The starting design was a 70-residue minibinder set against a TonB C-terminal domain-containing protein from Acinetobacter, its first strand paired with a strand of the target. All structures and binding outcomes here were predicted by computer rather than measured.

Target sequence: MLNKLFFCALFLSLSGCAATQVDYIKMEKLDPYSTDKLIIDGVEFNFKDISNNENIWVYLPNITVYNSELENRYREIEFLVFIDKRGYVRHIKVYKSTGLENLDRKIVHLLINKARTKVWLKDGKPEWIVAQQKMVFIPE

Starting binder sequence: MKKLKNVTIYEFYAFPYKKGDENYLKMQLFTKKGKKVFEKSFDFKDPPTKEEQEKAFEEFIEEAKKFLKQ

Computed backbone of the complex, before any changes:
Amino acid sequence: MLNKLFFCALFLSLSGCAATQVDYIKMEKLDPYSTDKLIIDGVEFNFKDISNNENIWVYLPNITVYNSELENRYREIEFLVFIDKRGYVRHIKVYKSTGLENLDRKIVHLLINKARTKVWLKDGKPEWIVAQQKMVFIPE
Amino acid sequence: MKKLKNVTIYEFYAFPYKKGDENYLKMQLFTKKGKKVFEKSFDFKDPPTKEEQEKAFEEFIEEAKKFLKQ
């Protein structure tokens, strides 16, 4: 698990520098049919390890967004979420922005500070997990 | 009176499955409380390309918008 530990240490140093910054990564859209491996910050992941076909959230904070903030348009965000052994979000890498940096920042901030996930077990023990997530914003 | 319009946020999932010789891609929307509010499966003869998956997603979202309006 040394690569994952190094990976987590890198994230902590970034979060200690300023107000919430969105970590944007250039990454091709995840393909649920792919068996390819994905390399994130020099760490290799199988697609299986980062694809999640079920709801992971135990608690999602309310994200107050008004239609005027969306410019009355449908929007979406896609990201990788890095979850510790206790179900806390420790880092997020956004690979598809809403197109609104302030909205991206609000989402990332709330997820890191308020969200909770299930705890994943490997051989009966809690484990770090990376999950792909997509949220869509539909104006009323 | 202050006009406030909330935006509904949904979690989106897509996963493949096979039934016989056909390839399906099931798409789902969940509320933040984990309630599934809409789903649709798209059938393909072969595993869909990324372009075909994106087109299916656009259709899915348009249908979801209609369904969620009532």
């Amino acid at each position: 698990m040394l690569n994952k530990l190094f990976f987590c240490a890198l994230f902590l140093s970034l979060s200690g520098c300023a107000a919430t910054q969105v970590d944007y990564i250039k990454m091709e859209k995840l393909d649920p049919y792919s068996t390819d491996k994905l390399i994130i910050d020099g760490v290799e992941f199988n697609f299986k390890d980062i694809s999640n076909n079920e709801n992971i959230w135990v608690y999602l904070p309310n994200i107050t967004v008004y239609n005027s903030e969306l410019e009355n348009r449908y929007r979406e965000i896609e990201f990788l979420v890095f979850i510790d052994k206790r179900g806390y979000v420790r880092h997020i890498k956004v690979y598809k922005s809403t197109g609104l940096e302030n909205l991206d920042r609000k989402i990332v901030h709330l997820l890191i500070n308020k969200a909770r996930t299930k705890v994943w077990l490997k051989d009966g023990k809690p484990e770090w997990i990376v999950a792909q997530q997509k949220m869509v914003f539909i104006p009323e | 009176m202050k006009k406030l319009k909330n935006v509904t946020i949904y979690e989106f999932y897509a996963f493949p499955y096979k039934k016989g010789d056909e390839n399906y891609l099931k798409m789902q929307l969940f509320t933040k409380k984990g309630k599934k509010v809409f789903e649709k499966s798209f059938d393909f003869k072969d595993p869909p390309t990324k372009e075909e998956q994106e087109k299916a997603f656009e259709e899915f979202i348009e249908e979801a918008k209609k369904f969620l309006k009532q």

The binder's Tyr10 and Phe12 made backbone hydrogen bonds to target Val136 and Lys134. The loop before that strand lay along target Ile63 to Asn67, the binder's helix rested on target Tyr74, and several binder residues gathered around target Tyr33. Each variant was compared with the best design so far, called the parent sequence, which was replaced only when predicted affinity was higher.

The first variant changed binder Val7 to Arg. The valine sat in the loop, against target Val65, Tyr66, Asn67, Leu70 and Phe137. Predicted affinity was lower. The binder could no longer be placed reliably, perhaps because a long, charged side chain fits badly against this largely nonpolar patch.

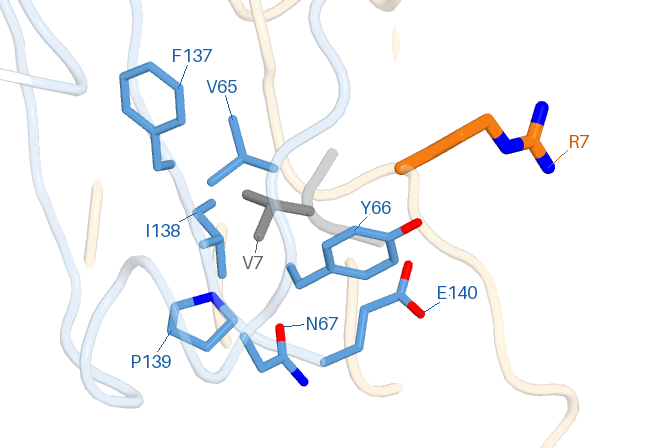
Val7 to Arg near target Val65, Tyr66 and Phe137, with the old side chain gray, the new one orange and target residues blue. The close-ups each come from a single predicted structure, whose polar contacts are dashed; some don't hold up in repeat predictions, and the text doesn't count them.

On the binder's second strand, Leu25 to Gln replaced a side chain that leaned on target Tyr33. This variant also had lower predicted affinity. Its pose was uncertain, but a polar amide is plausibly a poorer neighbor for an aromatic ring than leucine.

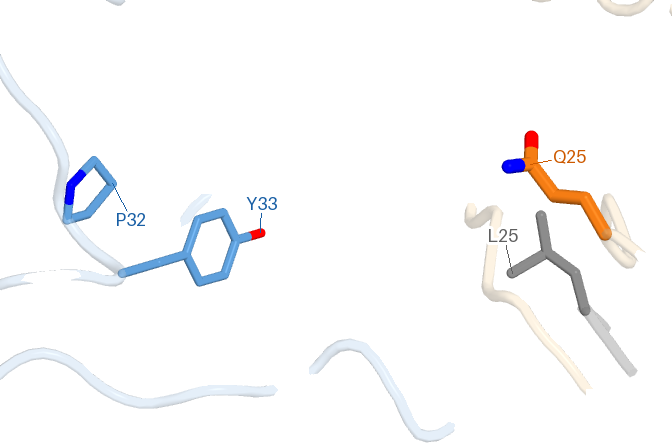
Leu25 to Gln, with target Pro32 and Tyr33.

Val7 to Asn put a small polar residue where the binder's valine met target Leu70 and Phe137. Predicted affinity was about the same, so valine stayed. The asparagine only grazed target Glu140, and the loop lost its backbone hydrogen bonds to target Val65 and Asn67. Valine's contacts thus seemed dispensable, suggesting that arginine's trouble had been its size or charge.

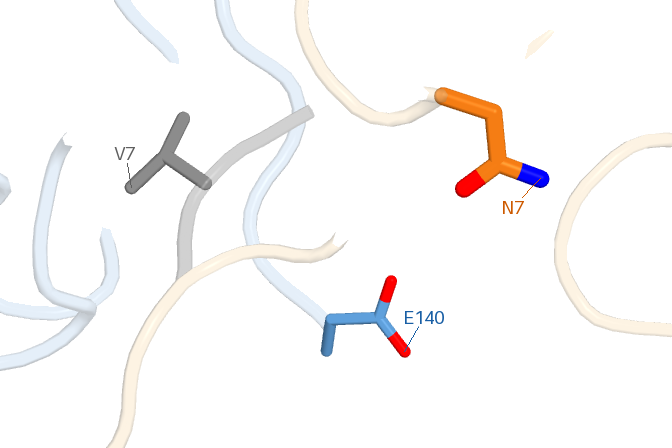
Val7 to Asn near target Glu140, with the old binder laid onto the new pose.

In the binder's helix, Lys50 to Glu reversed the charge of a residue that formed a salt bridge with target Glu28. The result was lower predicted affinity. No dependable pose emerged, though repulsion between the glutamates may have contributed in this background.

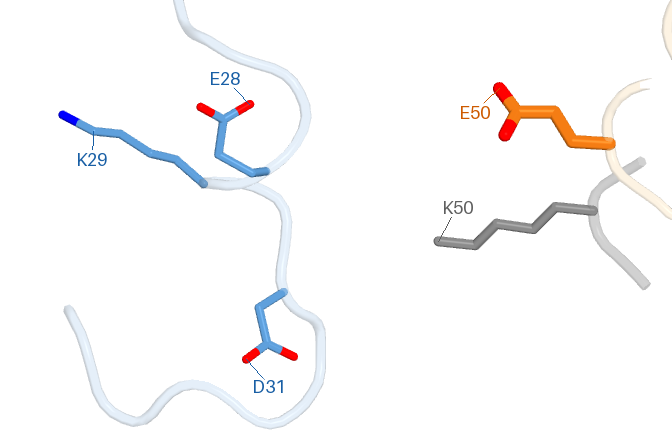
Lys50 to Glu, with target Glu28, Lys29 and Asp31.

The next variant combined Phe12 to Val, Tyr13 to Asn and Met27 to Leu. Phe12 had rested on target Lys134, while Tyr13 touched target Glu54 and Asn55 and hydrogen-bonded to Gln133. Met27 had no consistent partner on the target. Predicted affinity came out lower, with no trustworthy model of the complex. Losing the aromatic rings is a likely cause, but the substitutions were not separated.

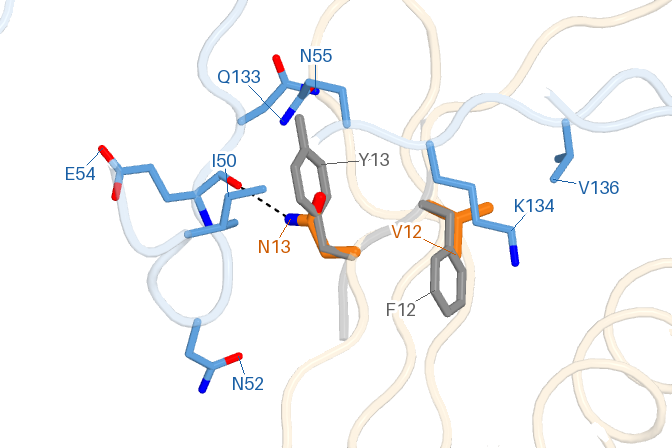
Tyr13 to Asn and Phe12 to Val, with target Glu54, Asn55, Gln133 and Lys134.

Lys2 to Leu, Leu4 to Asp and Phe15 to Tyr also came together. Lys2 made no lasting contact, Leu4 lay against target Tyr66, and Phe15 against target Asn53. Predicted affinity was higher, and this became the parent sequence. Asp4 still touched target Tyr66 and added hydrogen bonds to the backbone of Asn67 and Ser68 and to the Ser68 side chain. Tyr15 spread across target Ser51 to Asn53, binder Val7 reached target Ile138, and Leu2 found no steady partner. Aspartate suits the exposed backbone NH groups at the start of a helix, as here, so it offers an attractive explanation, although the gain belongs to the whole set.

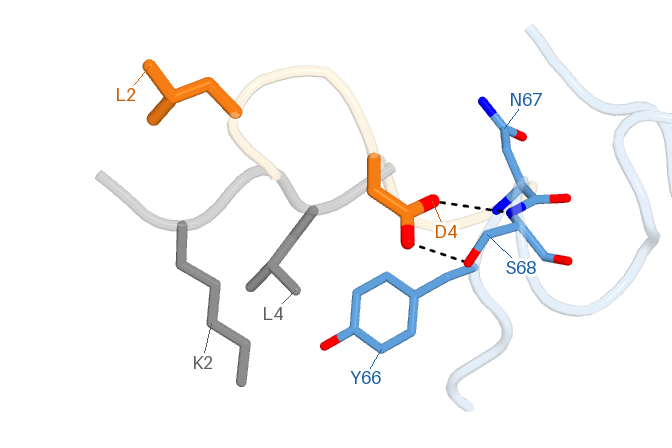
Leu4 to Asp and Lys2 to Leu, with target Tyr66, Asn67 and Ser68.

Another variant carried Asn6 to Lys, Tyr15 to Phe and Lys50 to Glu. Asn6 had brushed target Thr64 to Tyr66, Tyr15 covered target Ser51 to Asn53, and Lys50 paired with target Glu28. Predicted affinity hardly changed, and the parent sequence was kept. Lys6 settled on target Tyr66, Phe15 touched only target Asn53, and Glu50 lay against target Lys29, close to the like-charged Glu28. The charge reversal, costly on its own earlier, may have been offset by Lys6 or cushioned by the better-anchored loop.

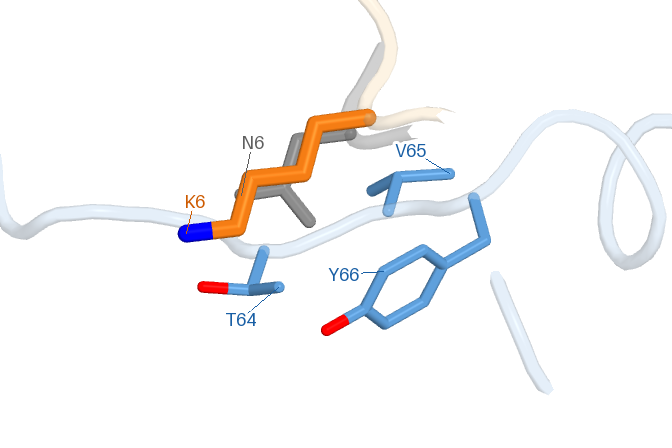
Asn6 to Lys, with target Thr64, Val65 and Tyr66.

Lys5 to Asp altered a binder loop residue whose backbone hydrogen-bonded to that of target Asn67. Here predicted affinity was lower. That bond disappeared, Asp5 only skimmed target Glu140, and binder Asp4 no longer nestled against target Ser68. Adjacent aspartates may have pushed the loop out of shape.

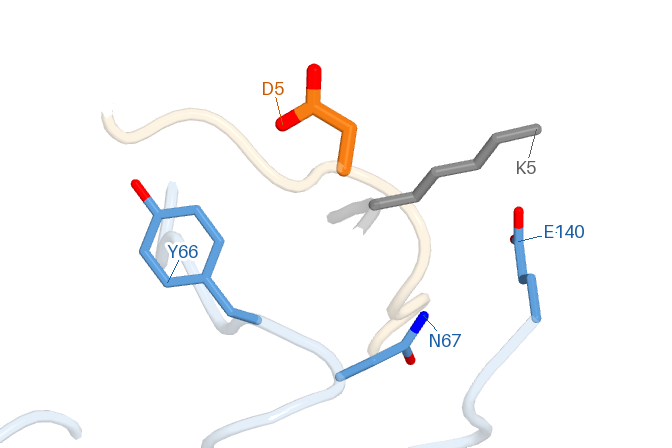
Lys5 to Asp, with target Tyr66, Asn67 and Glu140.

Phe12 to Glu swapped the binder ring lying on target Lys134 for an acid. Predicted affinity was far lower, and the binder had no well-defined position. Although glutamate might seem a natural partner for lysine, the ring's value probably lay in covering the lysine's hydrocarbon stem and supporting the strand.

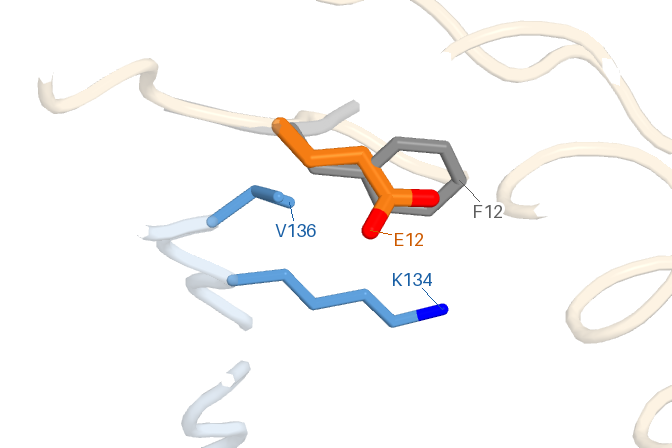
Phe12 to Glu, with target Lys134 and Val136.

On the same strand, Tyr10 to Trp enlarged a ring that sat on target Val136 and Ile138. The substitution gave lower predicted affinity. Tryptophan kept the same contacts, while binder Thr8 lost its backbone hydrogen bond to target Ile138. The larger ring may have nudged the chain, but the contacts do not clearly explain the result.

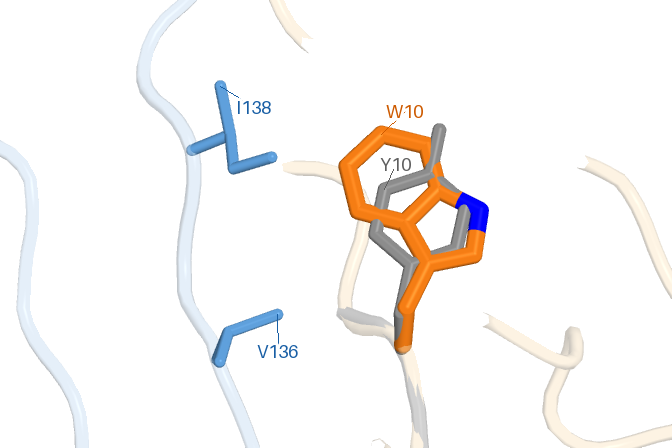
Tyr10 to Trp, with target Val136 and Ile138.

In the helix, Phe57 to Leu replaced a ring touching target Glu76 and Lys134. Predicted affinity was lower than for the parent sequence. The pose became unreliable, possibly because leucine cannot span the gap between helix and target as phenylalanine does.

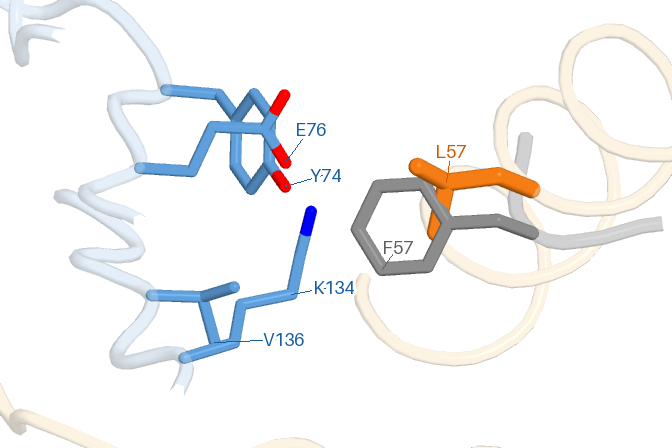
Phe57 to Leu, with target Tyr74, Glu76, Lys134 and Val136.

Glu11 to Leu changed a binder strand residue that lay among target Trp57, Leu60 and Met135 and hydrogen-bonded to the tryptophan. Predicted affinity was far higher, making this the new parent sequence. Leucine gave up the hydrogen bond and sat against target Leu60 and Met135. Burying a charge among nonpolar side chains had probably cost much more than that bond repaid.

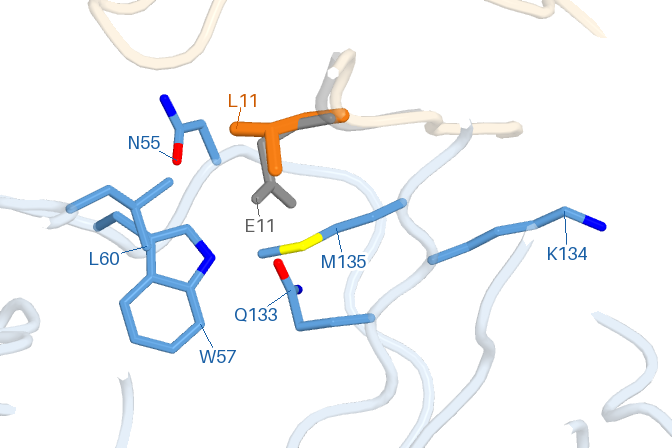
Glu11 to Leu, with target Trp57, Leu60 and Met135.

Leu11 to Pro then replaced the leucine touching target Leu60 and Met135. Predicted affinity was lower. Proline contacted target Trp57 and Leu60 but not Met135. Nearby contacts shifted too: binder Tyr13 gained a hydrogen bond to the backbone of target Ile56, while binder Thr8 lost its bond to target Ile138. Proline is probably too short for this patch and awkward in the middle of a strand.

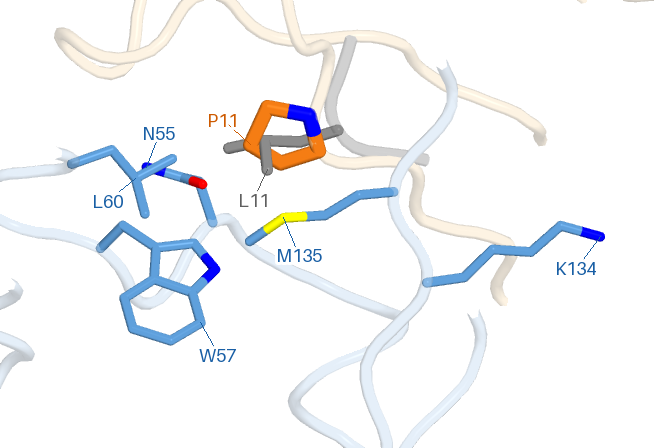
Leu11 to Pro, with target Trp57, Leu60 and Met135.

Tyr24 to Gln, Lys50 to His and Phe57 to Ile were made together. The backbone of Tyr24 had hydrogen-bonded to target Tyr33, Lys50 met target Glu28 and Asp31, and Phe57 met target Glu76 and Lys134. The combination had lower predicted affinity. Gln24 lost steady contact, and His50 and Ile57 only just reached the target. A new salt bridge from binder Glu54 to target Lys96 apparently did not cover these losses, whose individual costs are unknown.

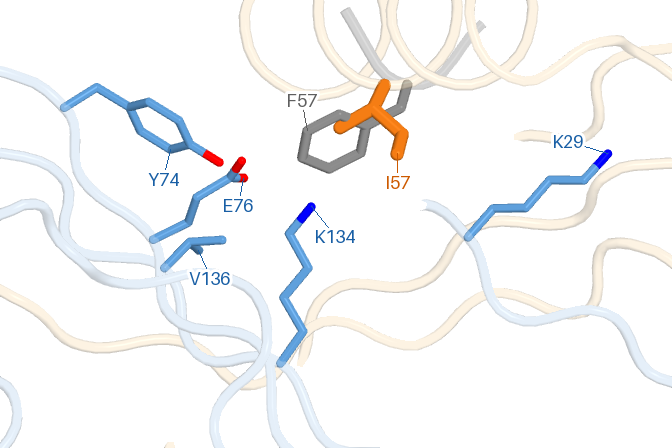
Phe57 to Ile, with target Tyr74, Glu76 and Lys134.

Just before the binder's first strand, Ile9 to Pro changed a loop residue tucked against target Ile63, Met135 and Phe137. Predicted affinity was higher, and the substitution joined the parent sequence. Proline kept those partners, and binder Phe57 gained contact with target Tyr74. Meanwhile binder Val7 lost its packing against target Val65 and Tyr66, and binder Thr8 lost its bond to target Ile138. The rigid ring may hold the loop in a favorable shape, outweighing those losses.

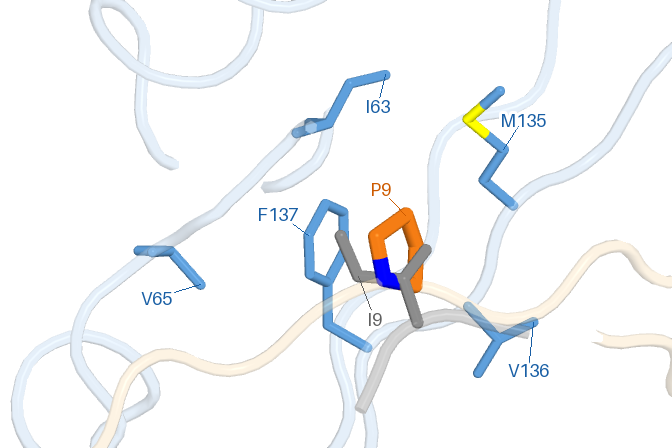
Ile9 to Pro, with target Ile63, Met135 and Phe137.

A further variant joined Leu25 to Arg, Lys50 to Leu and Glu54 to Ile. In this parent sequence, Leu25 lightly touched target Pro32 and Tyr33, Lys50 grazed target Glu28, Lys29 and Asp31, and Glu54 formed a salt bridge with target Lys29. Predicted affinity was far lower. None of the new residues held a contact, though the backbone of binder Ala14 gained a hydrogen bond to target Asn53. Nonpolar residues probably suit this charged target loop poorly, and arginine may have been unwelcome at position 25, as glutamine was.

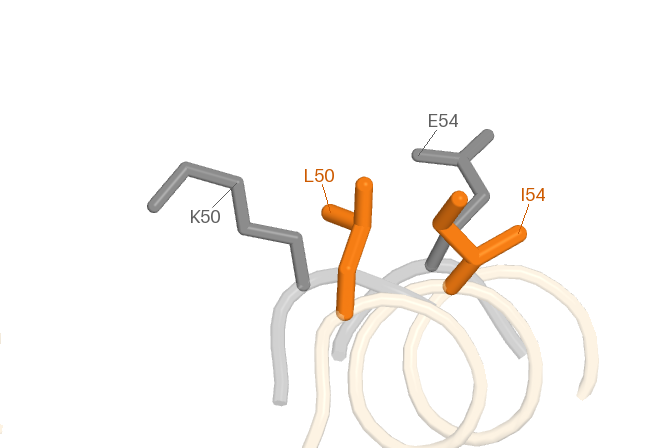
Lys50 to Leu and Glu54 to Ile, with the old binder laid onto the new pose and no target residue close enough to draw.

The best design overall carried Lys2 to Leu, Leu4 to Asp, Ile9 to Pro, Glu11 to Leu and Phe15 to Tyr. Its predicted affinity was far higher than that of the starting design, and its interface was modelled with confidence.

Final binder sequence: MLKDKNVTPYLFYAYPYKKGDENYLKMQLFTKKGKKVFEKSFDFKDPPTKEEQEKAFEEFIEEAKKFLKQ

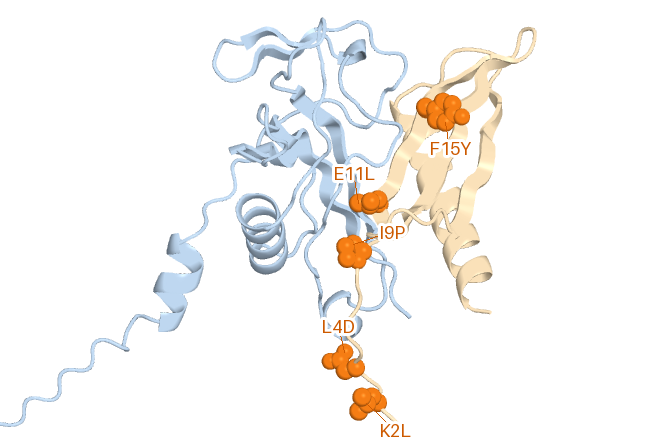
The final complex, with the target pale blue, the binder pale orange and side chains that differ from the start as orange spheres.

Against this target, the predictions favor a binder strand paired with target Lys134 and Val136. The clearest gain comes from leucine at binder position 11, facing target Trp57, Leu60 and Met135, where both glutamate and proline did worse. Beside it, they favor phenylalanine at 12 and tyrosine over tryptophan at 10. In the preceding loop, proline suits position 9, and aspartate at 4 probably helps by capping the target helix at Asn67 and Ser68. On the binder's helix, they favor phenylalanine at 57 and, more tentatively, charged residues at 50 and 54 facing target Glu28 and Lys29. They argue against arginine at binder position 7, aspartate at 5, polar replacements for Leu25 and, especially, glutamate at 12.